# A nanobody against a DUF4440 protein from Paraburkholderia

The starting design is a nanobody that meets its target, a DUF4440 domain-containing protein from Paraburkholderia, mainly through CDR2 and CDR3.

Target: MANANTDFQQFFKDREAAGQSFVNGNAGPVTRLIATRVPVTFFGPTGTVEQQAGAIAEVFRKQAAPFRRGDSELETLQVHVDSTSAYWVGIQKARVTIGNLATPMDMNLRVTELFRLEDGAWKLVHRHADPLGPRT

Starting binder: DVQLVESGGGLVQPGGSLRLSCAASGDIFKINVRGWYRQAPGKQRELVATIFYNGQLKYADSVKGRFTISRDNAKNTVYLQMNSLRPEDTAVYYCNALDLWSKEGLKDYWGQGTLVTVSS

Structure prediction before any mutation:
């Protein structure tokens, strides 16, 4: 049986791939990672709070839709994995074309995510994101 | 909600300069991109310049080197300095603001426009 750390490493690859899908307009992969058992909490980049999986999924779907093309990657600053819980802290880096803007822009977020093992599967239970400040 | 008010348009001779201003009020903390668009009669609205929350700047090729976008965060105001104006710059100029992370998806806000006429 794979240990929790090994299973989490594969889950986190899927989480990173979900972010790549998101910046290309597809929220499906990230919404499938959201925990369905309470509590689940998401803090959006502009100060919003969502506490229900369905509401979180709908917000992600609406936020992904304007993305025309993008590349995303995660820069890990901290990660820790226990048997039934984990956290990741890092920078979600993206270069994206969005809405009517014709040229790509950098869209980087400071992110803290918490994960819980539910019925043998890792799930995203908390996300806190806000904009990374000026690079220059 | 967010309100945008443009000012500074007018009539100017070719080679002249104008500075447009766009003051923002309301829920301005959610605004991440500010920009200028223009629309000449019978044409589609086109991007002129944008300034992103992280300081990135973008310009239309037709205005590079002549126009400069800037901001004054204390006044919640974005400017467009337009130098070396040409007759083809004649248009209604609109300021624009984007909320990239709205729960409803991307939301944009528009001012009512200010006319710039470049004529001999």

All structures and binding outcomes here are computed, not measured. Numbering runs sequentially along each chain and follows no antibody scheme.

The binder's CDR2 lies along the target strand bearing M105, D106 and N108. In CDR3, W101 nestles among target P45, T46, M107, L109 and P131, while K103 and E104 form salt bridges with target E50 and K62. Mutations always refer to the binder, and each mutant is compared with its parent, the best design so far.

## F52D/S102G

F52 in CDR2 rests on target M105, and S102 in CDR3 grazes target Q63. With both mutations, predicted binding stays about the same, and the parent is kept. D52 still meets M105, while G102 has no lasting contact. The pose shifts: binder F29 gains target P45, T46 and P131, perhaps offsetting contacts lost by binder Y53 and W101.

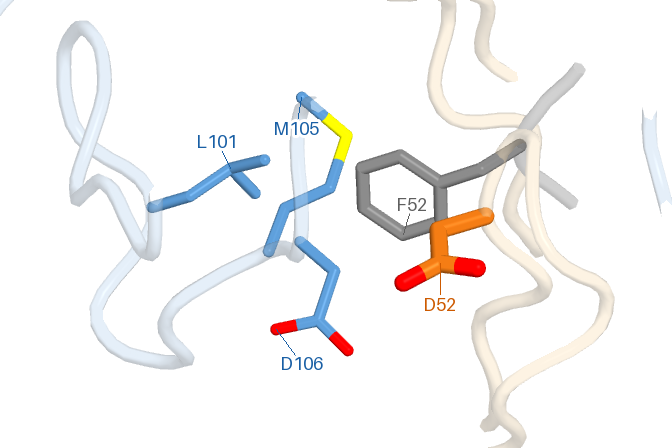
F52D near target L101, M105 and D106, with the old side chain gray, the new one orange and target residues blue. Here and below, any dashes link polar atoms that lie close in one sampled model; some don't hold up in repeat predictions, and the text doesn't count them.

## N54Y

N54 in CDR2 hydrogen-bonds to the backbone of target D106. Its replacement is a large predicted loss, leaving no reliable pose. In this parent, the bulky ring may be unable to make up for the small amide's bond.

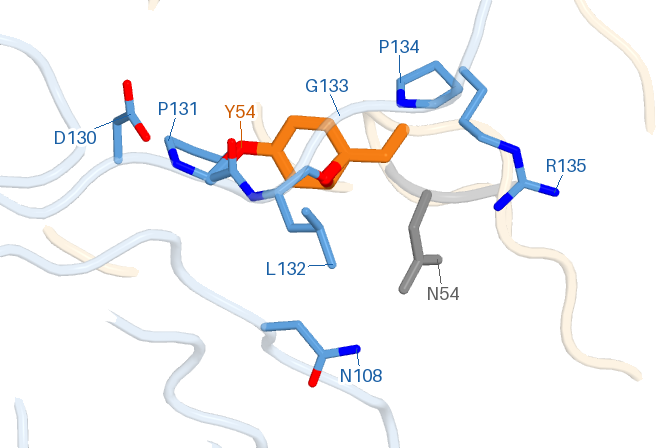
N54Y beside target N108 and the stretch from D130 to R135.

## Y53N/G105L

Y53 in CDR2 touches target P131 and hydrogen-bonds to the backbone of target N108. G105 in CDR3 brushes target K62 and Q63. When both are replaced, the modelled complex is far weaker, with no dependable placement. Lost ring packing or crowding at the glycine could be responsible.

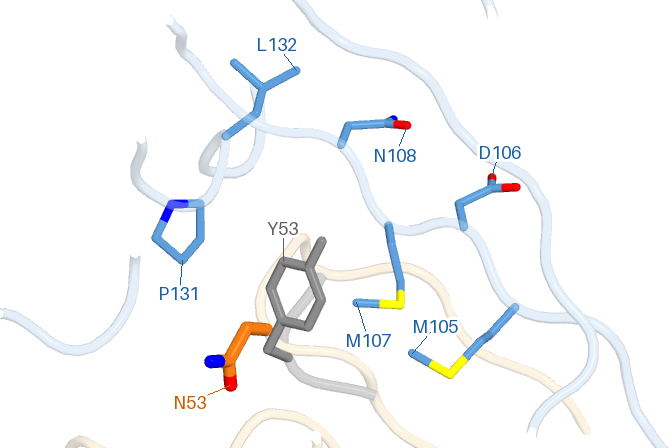
Y53N near target M105 to N108, P131 and L132.

## Y53L/L98F

This mutant replaces Y53, the partner of target N108 and P131, together with L98, which leans on target L101 from CDR3. The predicted verdict is strongly unfavorable, and the pose is uncertain. Leucine lacks tyrosine's ring and hydroxyl, but the larger F98 may share the blame.

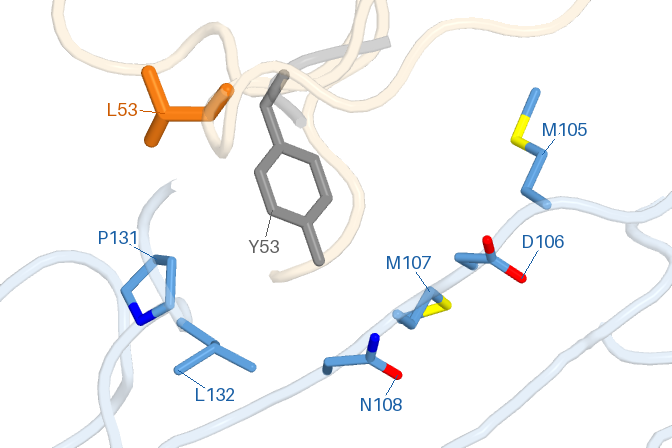
Y53L with target M105 to N108, P131 and L132.

## Y53L/D99S

The same Y53 mutation is joined by one at D99, a CDR3 residue in slight contact with target T46. With this pair, predicted binding weakens sharply and no credible pose emerges. Three setbacks now share the loss of Y53, which implicates it, although none isolates it.

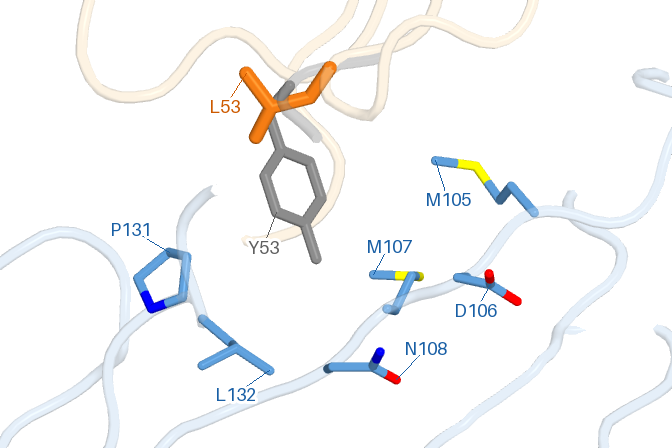
Y53L among target M105 to N108, P131 and L132.

## G105R

G105, at the fringe of target K62 and Q63, alone becomes arginine. This is a heavy computed loss, without a trustworthy pose. The loop may need glycine's small size or backbone freedom, and a positive charge near K62 could add repulsion.

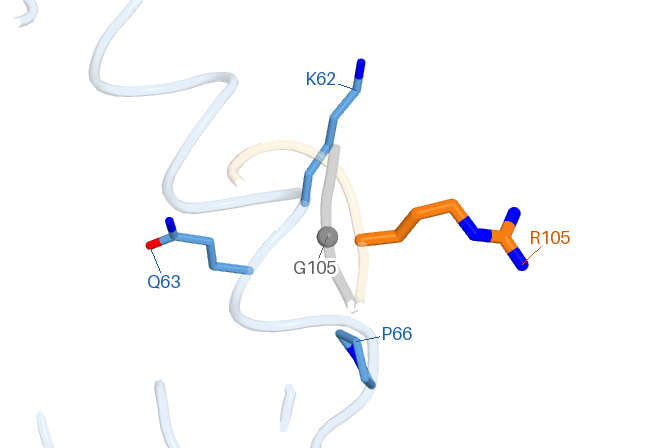
G105R laid onto the parent's pose, near target K62, Q63 and P66.

## K58A/K103R

K58 in CDR2 touches target T103 and sits near the like charge of target R95. K103 lies across target T48, E50 and V59, forming a salt bridge with E50. With both mutations the modelled complex is tighter, and this mutant becomes the parent.

A58 keeps the T103 contact without the positive charge. R103 retains lysine's partners and adds a hydrogen bond to the backbone of target V49, as suits a guanidinium group with several donors. Binder Q56 also gains a bond to the backbone of target P104. Relieved repulsion and extra hydrogen bonding are both plausible, and their shares cannot be separated.

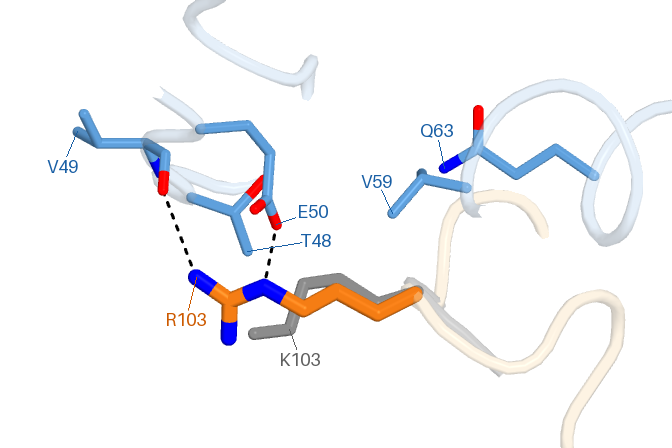
K103R with target T48, V49, E50, V59 and Q63.

## V33I

V33 in CDR1 only just reaches target L101 and M105. For isoleucine, the predicted verdict is neutral, so the parent stays. I33 packs against both, but binder F52 and L98 lose L101, and binder Q56 loses M105. The extra carbon seems merely to redistribute the packing.

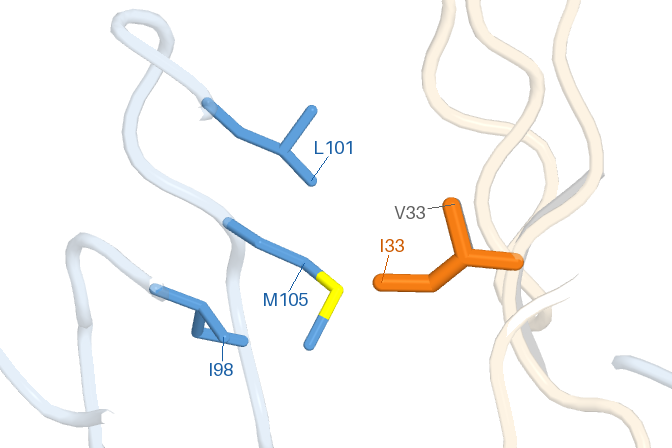
V33I facing target I98, L101 and M105.

## G105F

G105, skirting target K62 and Q63, now becomes phenylalanine. Binding is expected to weaken greatly, and no pose is convincing. Since a neutral ring fares as poorly as arginine, bulk or backbone geometry is a likelier explanation than charge alone.

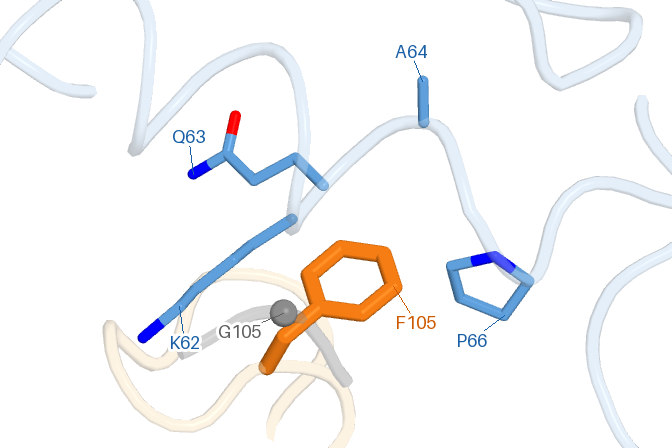
G105F beside target K62, Q63, A64 and P66.

## E104P

E104 in CDR3 began with a salt bridge to target K62 but only skims it in this parent. Proline here is a major predicted loss, leaving the pose unresolved. So light a contact hardly explains this; proline's rigid backbone may distort the loop.

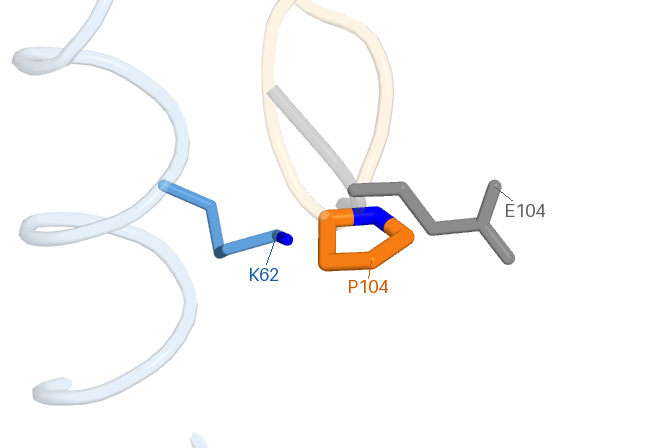
E104P near target K62.

## Y53G

In this parent, Y53 lies against target M105 and P131 and bonds to the N108 backbone. When it becomes glycine, the modelled complex is weaker. G53 makes no sustained contact, and binder N54 loses its bond to target D106, although binder W101 gains target F22 and Q63. This single mutation suggests that the tyrosine helps seat CDR2.

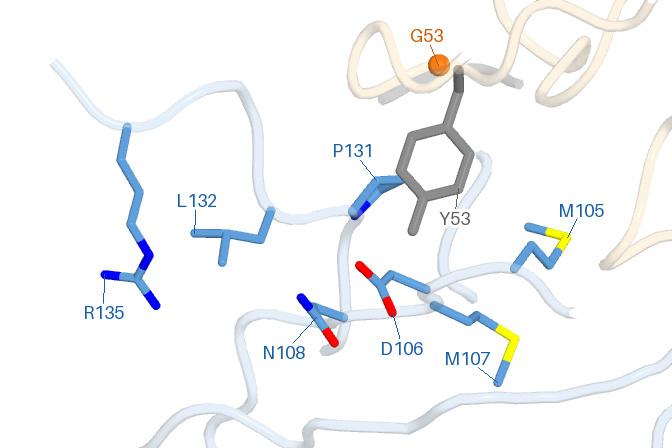
Y53G near target M105 to N108, P131, L132 and R135.

## N54D/L100K

N54 bonds to the target D106 backbone, while L100 in CDR3 sits against target I98, M105 and M107. The predicted verdict on this pair is strongly unfavorable, with no reliable pose. Aspartate removes a hydrogen-bond donor near an acidic residue, and lysine brings charge to a hydrophobic patch. Either could be costly.

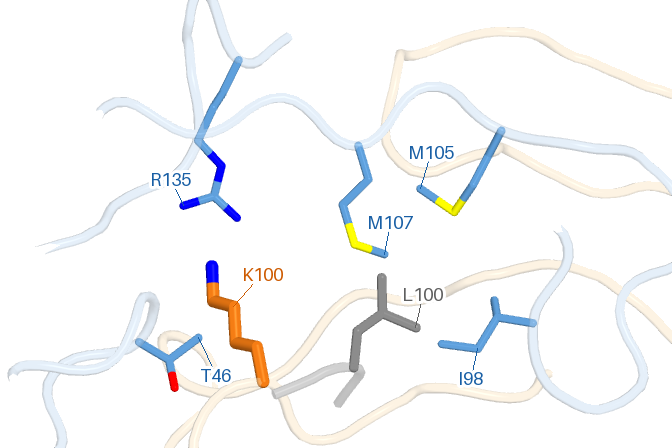
L100K laid onto the parent's pose, near target T46, I98, M105, M107 and R135.

## N54Y/L98K

N54, bonded to the target D106 backbone, is replaced along with L98, the neighbor of target L101. With these mutations, predicted binding improves, and the mutant becomes the parent.

Y54 packs against D106 and hydrogen-bonds to the backbone of target L132. K98 still touches L101, presumably through its aliphatic stem. Binder V33 gains target M105 and binder F52 gains target T103, while Y53 loses some packing. N54Y alone was a large loss in the starting design, so its effect appears to depend on L98K, the inherited K58A/K103R, or both.

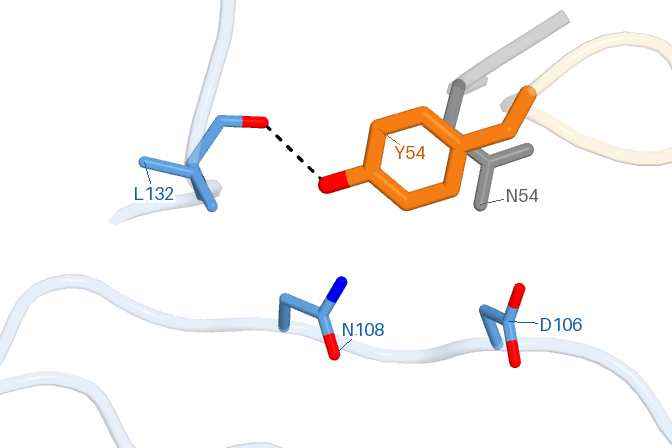
N54Y with target D106, N108 and L132.

## I28V/F52I

I28 in CDR1 has no persistent target contact, whereas F52 now spans target T103 and M105. The pair is a large computed loss, and the parent is retained. V28 likewise stays clear of the target, and I52 holds only M105. The pose shifts, costing binder Y54 its contacts with D106 and L132. The ring may support this CDR2 arrangement, although the earlier mutant containing F52D was tolerated and I28V could contribute.

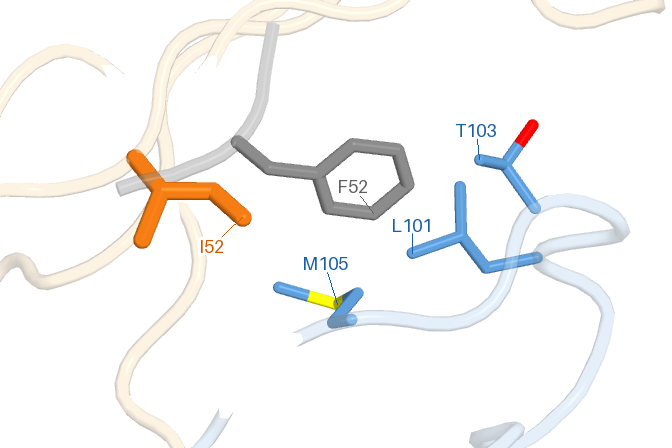
F52I facing target L101, T103 and M105.

## V33I

V33, now resting on target M105, again becomes isoleucine. The modelled complex is tighter, and the mutation is kept. I33 reaches both L101 and M105, this time without displacing other contacts. Binder Y53 regains target P131, and binder W101 adds target F67. The intervening N54Y/L98K may have left room for the extra carbon.

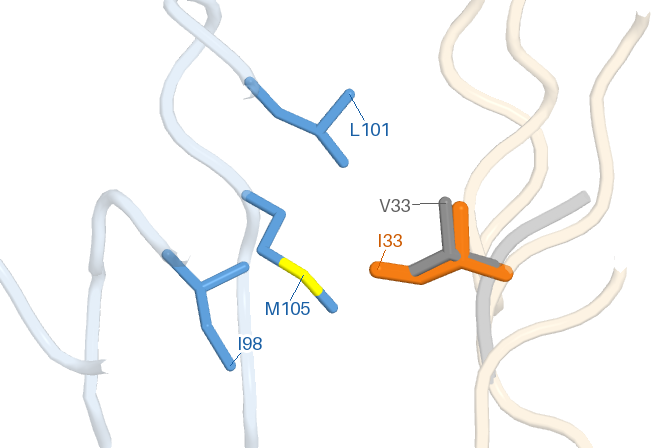
V33I against target I98, L101 and M105.

## What this target asks of a binder

The best design carries V33I/N54Y/K58A/L98K/K103R and is predicted to bind far better than the starting nanobody, with a confidently modelled interface.

Final binder: DVQLVESGGGLVQPGGSLRLSCAASGDIFKINIRGWYRQAPGKQRELVATIFYYGQLAYADSVKGRFTISRDNAKNTVYLQMNSLRPEDTAVYYCNAKDLWSREGLKDYWGQGTLVTVSS

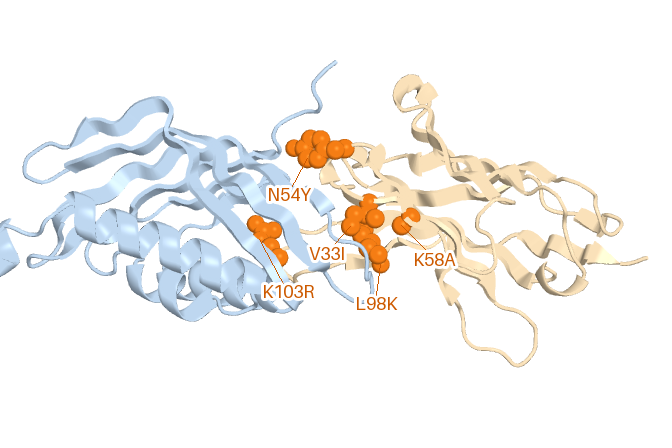
The final complex, with the target pale blue, the binder pale orange and side chains that differ from the start as orange spheres.

The predictions favor hydrophobic cover for target I98, L101, M105 and M107, supplied by binder I33, F52 and L100. Binder W101, never varied, has the broadest reach, including target F22, P45, F67 and L109. Tyrosines at binder 53 and 54 suit the target loop from P131 to P134, with Y54 bonding to its backbone.

Among polar features, the favored design places binder R103 by target E50 and the V49 backbone, binder E104 opposite target K62, and a small neutral residue at binder 58 near target R95.

The predictions argue against removing Y53, adding bulk at G105 or placing proline at binder 104, and more tentatively against charge at binder 100. They favor tyrosine at 54 and isoleucine at 33 only in the company of the other retained mutations.